The target was ferrous iron transport protein A from Rheinheimera, with this sequence: MKTLWDMPRGQTAEIAAITQTLPQQIQQRLFEMGFEPGRALTCVQRGPFSGPVVVTVADCVYSLEQAIAREIHIRSS

The starting binder was a nanobody of 115 residues: QLQLVESGGGLVQAGGSMRLSCAASRNIDMYMMGWHRQAPGKQRELVAKIFFGIPRYADSVKGRFTISRDNTKNTVYLQMNSLKVEDTAVYYCAAREWEEIDPYWGQGTQVTVSS

Predicted starting complex, target first:
């Protein structure tokens, strides 16, 4: 409801926060990819079978597993 | 770039057990690791995956198969118990960088379950 993992396909939302529970290397890479508070992101596709969510952020496309996507908090605009 | 080598396949009687191994050519800590299978005439399907120690399984194998990894050996395992004839397939190891779409694939190992 409040994370990227909960987004339905086709929805756009704003990043509210990224939880500090992820390994530092992953946190740093997320920041480099454009994942920061205030950034818009769009859920493009969802994988079956608890598969990854495919998102666009900063004009790039990424595939994120649940362990990552559930740590990216979002808000509706 | 990342190379994956499967081993451990072969012939086993129904009800038996088999363990598959997948050795990676480099560190796999930041990869989602998985096993897929493809039976004759069917599409390749995900069997099990593991990321950050969290496993997920297809319903058809839940309770019978266990995926695990040994980070010190860059190796992923699939323990298959209570094997059924319908588990007969070529099993493929897959690795995907946590933020990427496209996986790397191994060459596959044949598992044949006889009745």

The site combined helices, strands and loops. The target's helices supplied nonpolar Ile26, Leu30, Met33, Ala67 and Ile68, along with Gln25, Arg29 and Gln66. A strand ran from Val61 to Leu64, and loops contributed Pro23, Phe49, Ser50 and acidic Glu65.

All the structures and outcomes we will discuss were computed, not measured. Numbering runs sequentially along each chain, without an antibody scheme. Each candidate was built on the best design so far, which I will call the reference, and compared with it.

We begin in CDR1 with M30F, which came out ahead in the prediction. The starting nanobody had no reliable placement on the target, whereas this one settled with Phe30 against the target's Pro23, Gln25 and Ile26. A flat, rigid ring probably suited that patch better than flexible methionine. This candidate became the reference.

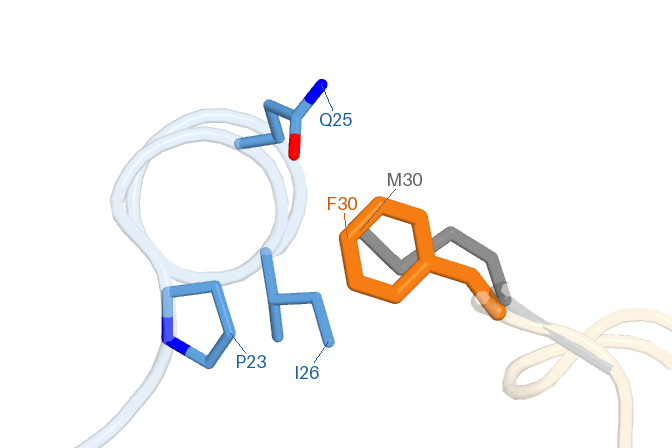
M30F beside Pro23, Gln25 and Ile26, with the old side chain gray, the new one orange and target residues blue. In every panel, a dashed line is a polar contact in that particular model; the text counts only contacts that most of the models share.

At the same position, F30G was predicted to weaken binding greatly. Glycine left no side chain to cover the target's Pro23, Gln25 and Ile26, and the binding mode became uncertain again, suggesting that the ring had helped to anchor it.

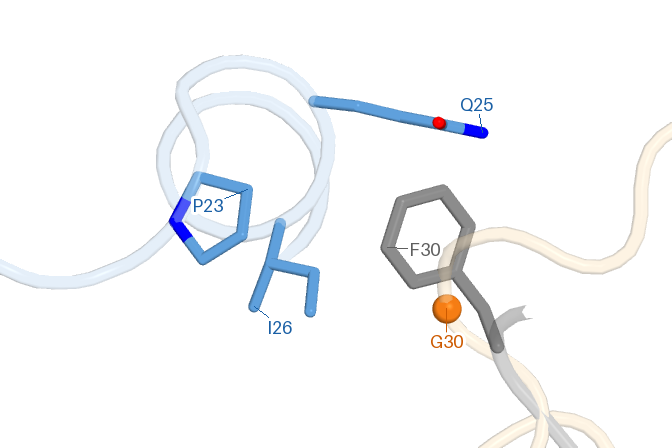
F30G near the target's Pro23, Gln25 and Ile26.

F30S+M32Y+E100Y, spanning CDR1 and CDR3, fell far behind in the prediction. It removed the same ring, enlarged a side chain resting on the target's Glu65, and replaced a glutamate that only grazed the target's Ser63. No dependable complex emerged. Losing the ring was a plausible cause, but the three effects could not be separated.

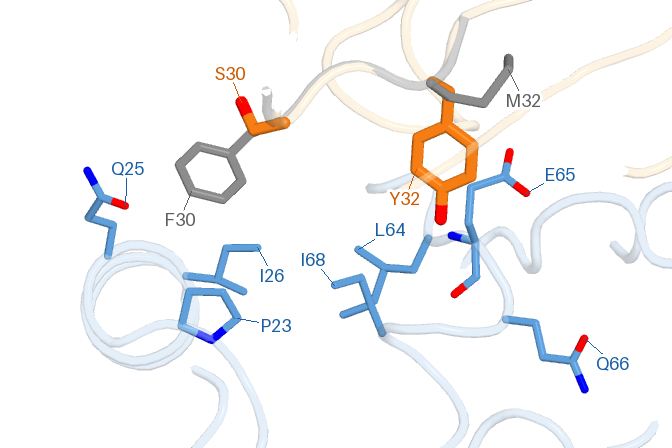
F30S and M32Y overlaid on the reference pose, near the target's Pro23, Ile26 and Glu65.

F51W+R96S+E99Q was computed to be strongly unfavorable. In the reference, Phe51 of CDR2 lay against the target's Glu65, Ala67 and Ile68. In CDR3, Arg96 and Glu99 formed salt bridges to the target's Glu65 and Arg29, respectively, and both hydrogen-bonded to its Ser63. With a larger ring and both charges gone, the nanobody could not be placed reliably, though no single substitution could be blamed.

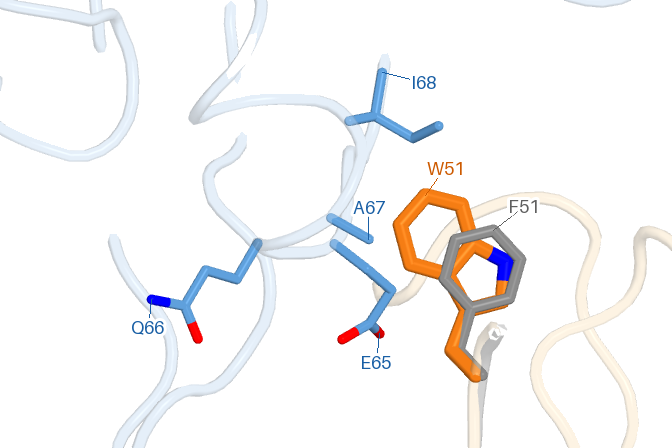
F51W overlaid on the reference pose, near the target's Glu65, Ala67 and Ile68.

Back in CDR1, M32V was predicted to bind much more tightly. Valine rested on the target's Glu65 just as methionine had, while the binder's Arg56 gained contact with the target's Ser50. The shorter, branched side chain may have let the surfaces seat better, although the contacts hardly explained so large a gain. Val32 joined Phe30 in the reference.

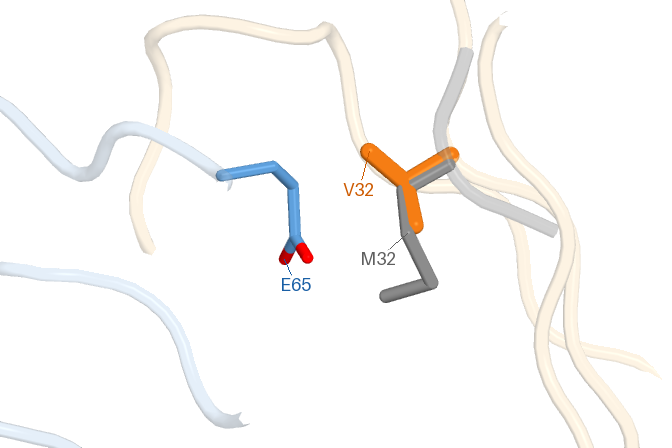
M32V beside the target's Glu65.

F30Y left predicted binding about the same. Tyrosine covered the target's Pro23, Gln25 and Ile26 as phenylalanine had, so the ring seemed to matter and the hydroxyl to be merely tolerated. The reference kept Phe30.

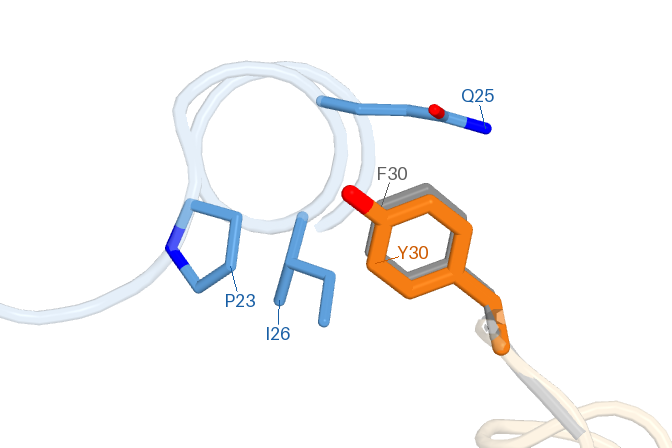
F30Y against the target's Pro23, Gln25 and Ile26.

In CDR3, W98A was expected to hurt badly. Trp98 had reached across the target's Ile26, Arg29, Leu30, Leu64 and Ile68, a largely nonpolar surface where helices met the strand. Alanine's methyl group could not span that space, and the model lost its defined placement. I take this tryptophan to have been a central anchor.

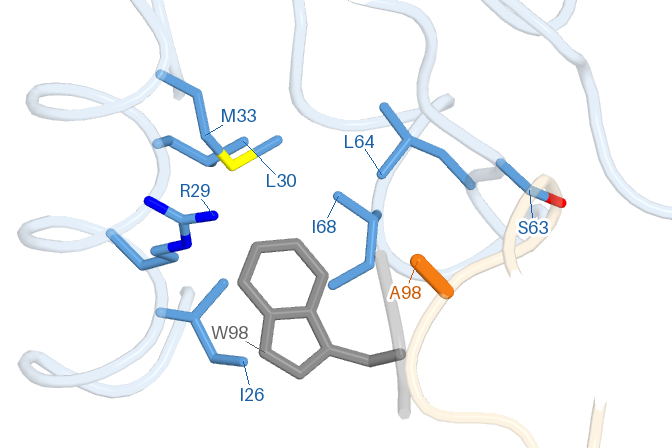
W98A overlaid on the reference pose, among the target's Ile26, Arg29, Leu30, Leu64 and Ile68.

Further along CDR3, I101L finished level in the prediction. Leucine preserved isoleucine's contact with the target's Val61 and also reached its Tyr62. The two equally sized nonpolar side chains appeared interchangeable despite that added contact, and Ile101 stayed.

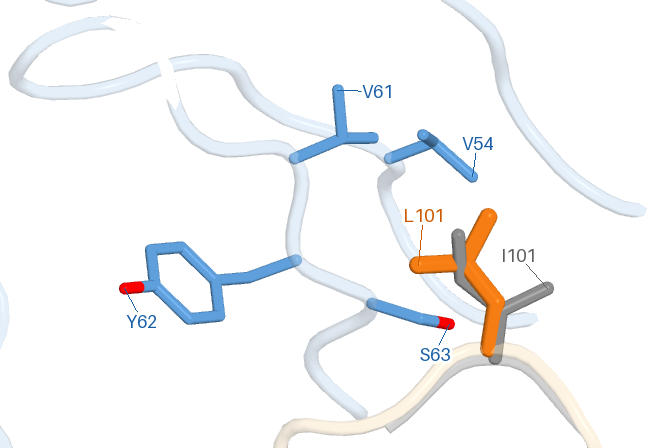
I101L near the target's Val61 and Tyr62.

In CDR2, F52Y was predicted to weaken binding. Phe52 had touched the target's Pro23 and Ile26; tyrosine kept the first but traded the second for Ala67. Accommodating the hydroxyl may have shifted the ring unfavorably. Notice that the same chemical change had been harmless at binder position 30.

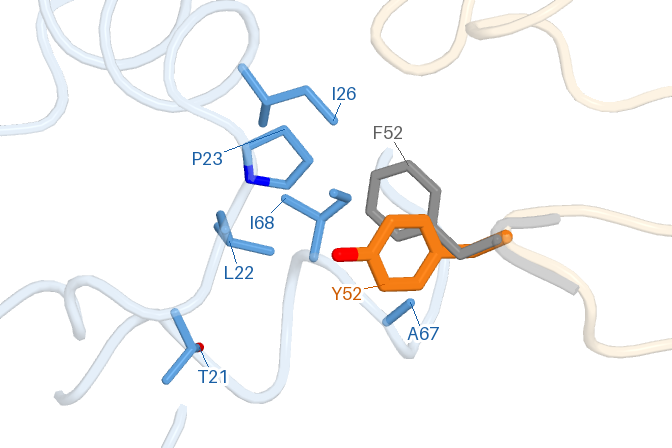
F52Y near the target's Pro23, Ile26 and Ala67.

I101H came out far behind in the prediction. Histidine gave up the packing against the target's Val61 and only brushed its Ser63. The binder's Arg96 also lost a hydrogen bond to that serine, and a new contact between binder Phe52 and target Ala67 did not compensate. A polar ring was apparently a poor partner for this nonpolar spot on the strand.

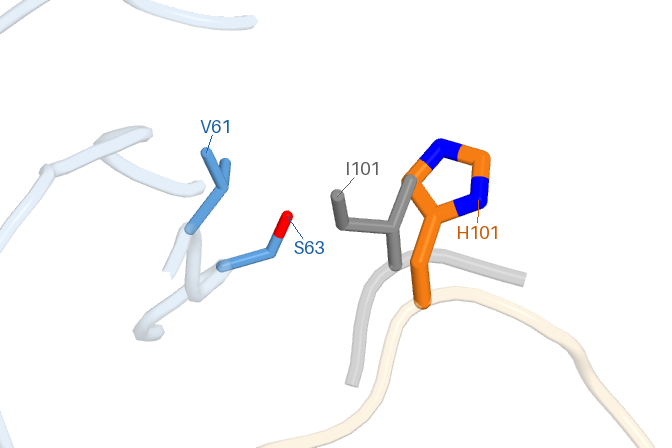
I101H near the target's Val61 and Ser63.

F51Y+E99I+E100D was predicted to bind much more weakly. Tyr51 lost the target's Ala67. Ile99 kept the backbone hydrogen bond to the target's Ser63 and lay against its Met33, Tyr62 and Leu64, but forfeited the salt bridge to Arg29, which the binder's Glu97 took up. Asp100 remained marginal, and the binder's Phe30 slipped off the target's Pro23. With changes so widespread, the cost could not be assigned to one substitution.

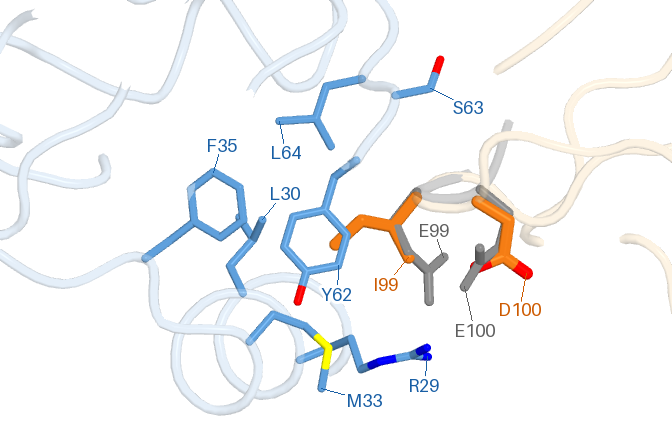
E99I and E100D near the target's Arg29, Met33, Tyr62 and Ser63.

V32T+Y57H+I101M, with one substitution in each CDR, was computed to be highly unfavorable. Val32 and Ile101 had rested on the target's Glu65 and Val61, respectively, while Tyr57 had skimmed its Phe49. The candidate gave no trustworthy complex, so there were no new contacts to explain the result.

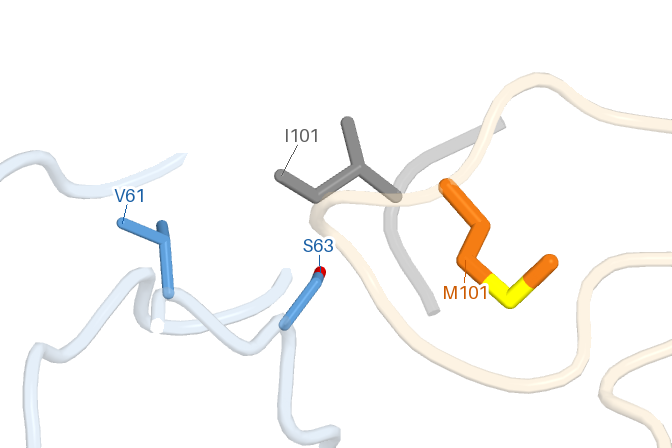
I101M overlaid on the reference pose, near the target's Val61 and Ser63.

F51H was expected to hurt considerably. Histidine still met the target's Glu65 and Ile68 but lost Ala67, which the binder's Phe52 and Ile54 now touched. Over in CDR3, Arg96 and Glu99 each lost a hydrogen bond to the target's Ser63. The smaller, more polar ring may therefore have changed how the whole nanobody sat.

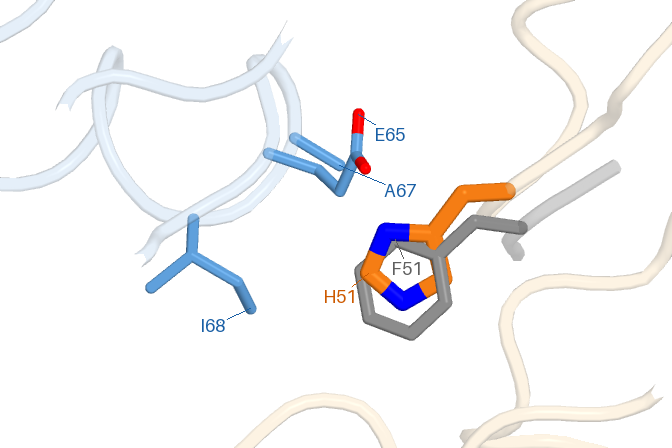
F51H beside the target's Glu65, Ala67 and Ile68.

Also in CDR2, R56T was predicted to weaken binding sharply. Arginine had leaned on the target's Ser50 and hydrogen-bonded to its Gln66, whereas threonine made only glancing contact with its Phe49 and Ser50. Threonine can form hydrogen bonds too, but it was probably too short to reach that partner.

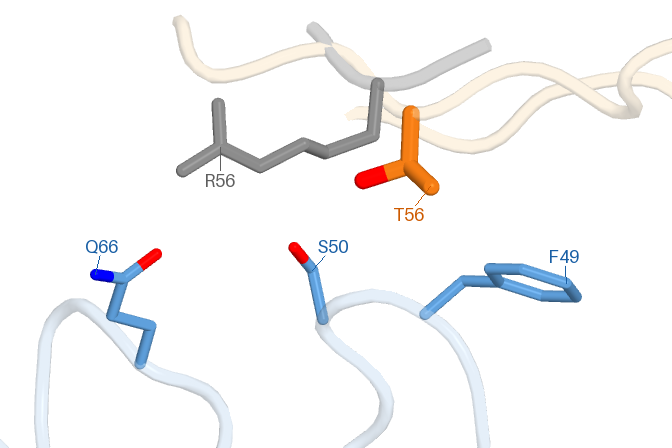
R56T near the target's Phe49, Ser50 and Gln66.

F52R landed far behind in the prediction. Where phenylalanine had met the target's Pro23 and Ile26, arginine brought a positive charge, and no convincing pose remained. The likely difficulty was stripping water from a charged group beside a nonpolar patch.

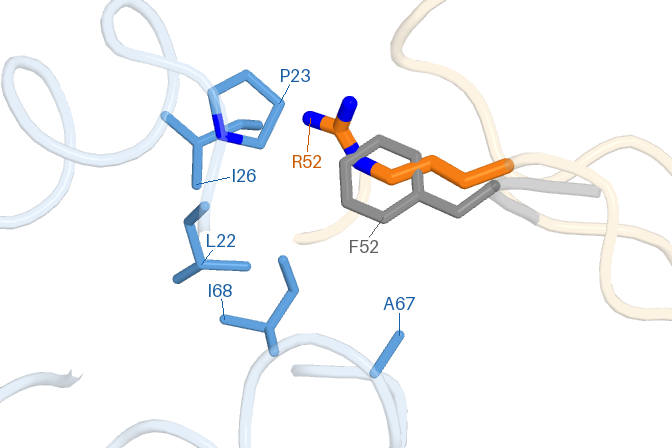
F52R overlaid on the reference pose, near the target's Pro23, Ile26 and Ile68.

F30Y+Y57T+E99Y was predicted to strengthen binding. Tyr30 held the same patch as before, and Thr57, like its predecessor, scarcely reached the target's Phe49. Tyr99 replaced the salt bridge to the target's Arg29 with packing against it, while keeping the contacts with Met33 and Tyr62 and the backbone hydrogen bond to Ser63. The binder's Arg56 lost its packing on the target's Ser50.

An aromatic ring can lie well against arginine and methionine, and F30Y alone had been neutral, so Tyr99 was a plausible source of the gain, though it was never tested alone. All three substitutions passed into the reference.

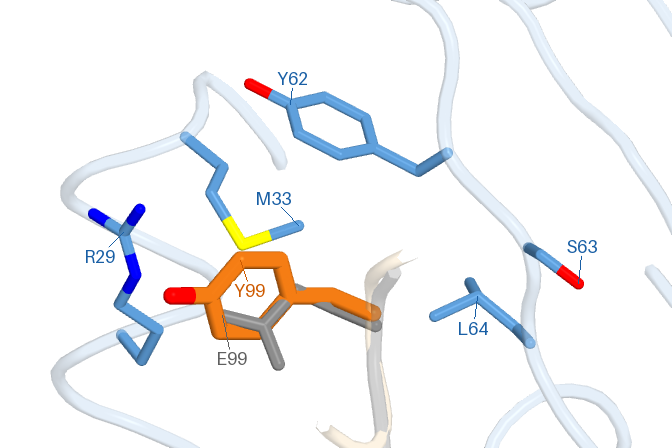
E99Y among the target's Arg29, Met33, Tyr62 and Ser63.

F52S made little difference to predicted binding, and the reference was retained. Phe52 had been touching the target's Pro23, Ile26 and Ile68; serine just brushed its Ala67, while the binder's Arg56 regained the target's Ser50. In this background, at least, the ring was dispensable. Tyrosine and arginine had perhaps suffered more from what they introduced than from what they removed.

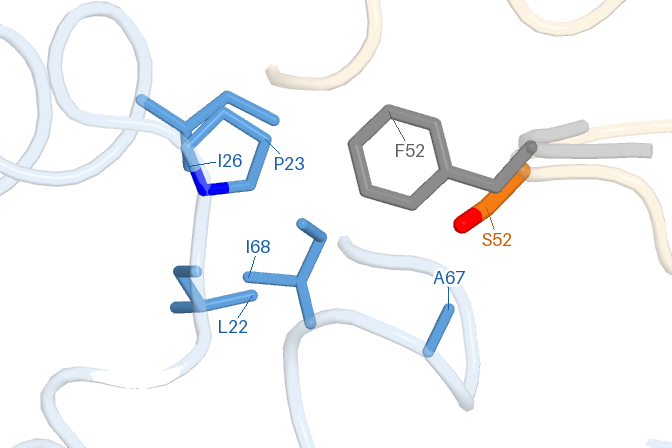
F52S near the target's Pro23, Ile26, Ala67 and Ile68.

Y30D+T57L+Y99N was computed to be very unfavorable. It exchanged the rings facing the target's Pro23 and Met33 patches for short polar side chains and altered peripheral Thr57, leaving the nanobody without a credible placement. Lost aromatic packing was a reasonable explanation, but the individual contributions were unresolved.

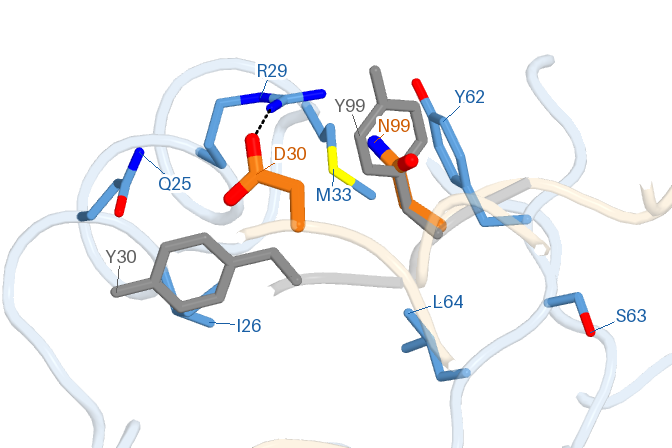
Y99N and Y30D near the target's Gln25, Ile26, Arg29, Met33 and Tyr62.

The best design overall therefore carried M30Y+M32V+Y57T+E99Y relative to the start. It was predicted to bind far more tightly, with a confidently modelled interface.

Here is its sequence: QLQLVESGGGLVQAGGSMRLSCAASRNIDYYVMGWHRQAPGKQRELVAKIFFGIPRTADSVKGRFTISRDNTKNTVYLQMNSLKVEDTAVYYCAAREWYEIDPYWGQGTQVTVSS

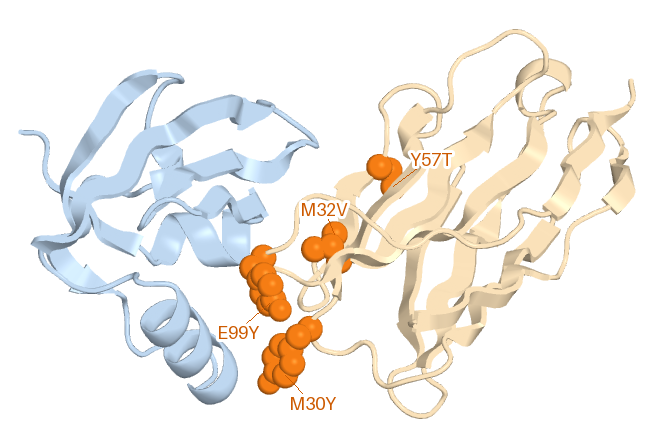
The final complex, with the target pale blue, the binder pale orange and side chains that differ from the start as orange spheres.

So what did this target want from a binder? The predictions favored aromatic packing: Trp98 against the target's Ile26, Leu30, Leu64 and Ile68, phenylalanine or tyrosine at binder position 30 over the target's Pro23 patch, and Phe51 against its Ala67 and Ile68. Tyr99 fitted beside the target's Arg29 and Met33, with support only from a combined change. Compact valine was preferred at binder position 32, and isoleucine or leucine at 101.

The favored model also had a polar network. The binder's Lys49 and Arg96 paired with the target's Glu65, Arg56 reached its Gln66, and Arg96 and the backbone of residue 99 hydrogen-bonded to its Ser63. The predictions argued against stripping the rings from binder positions 30 and 98, shortening Arg56, putting histidine at 51 or 101, or placing tyrosine or arginine at 52, where small serine was tolerated.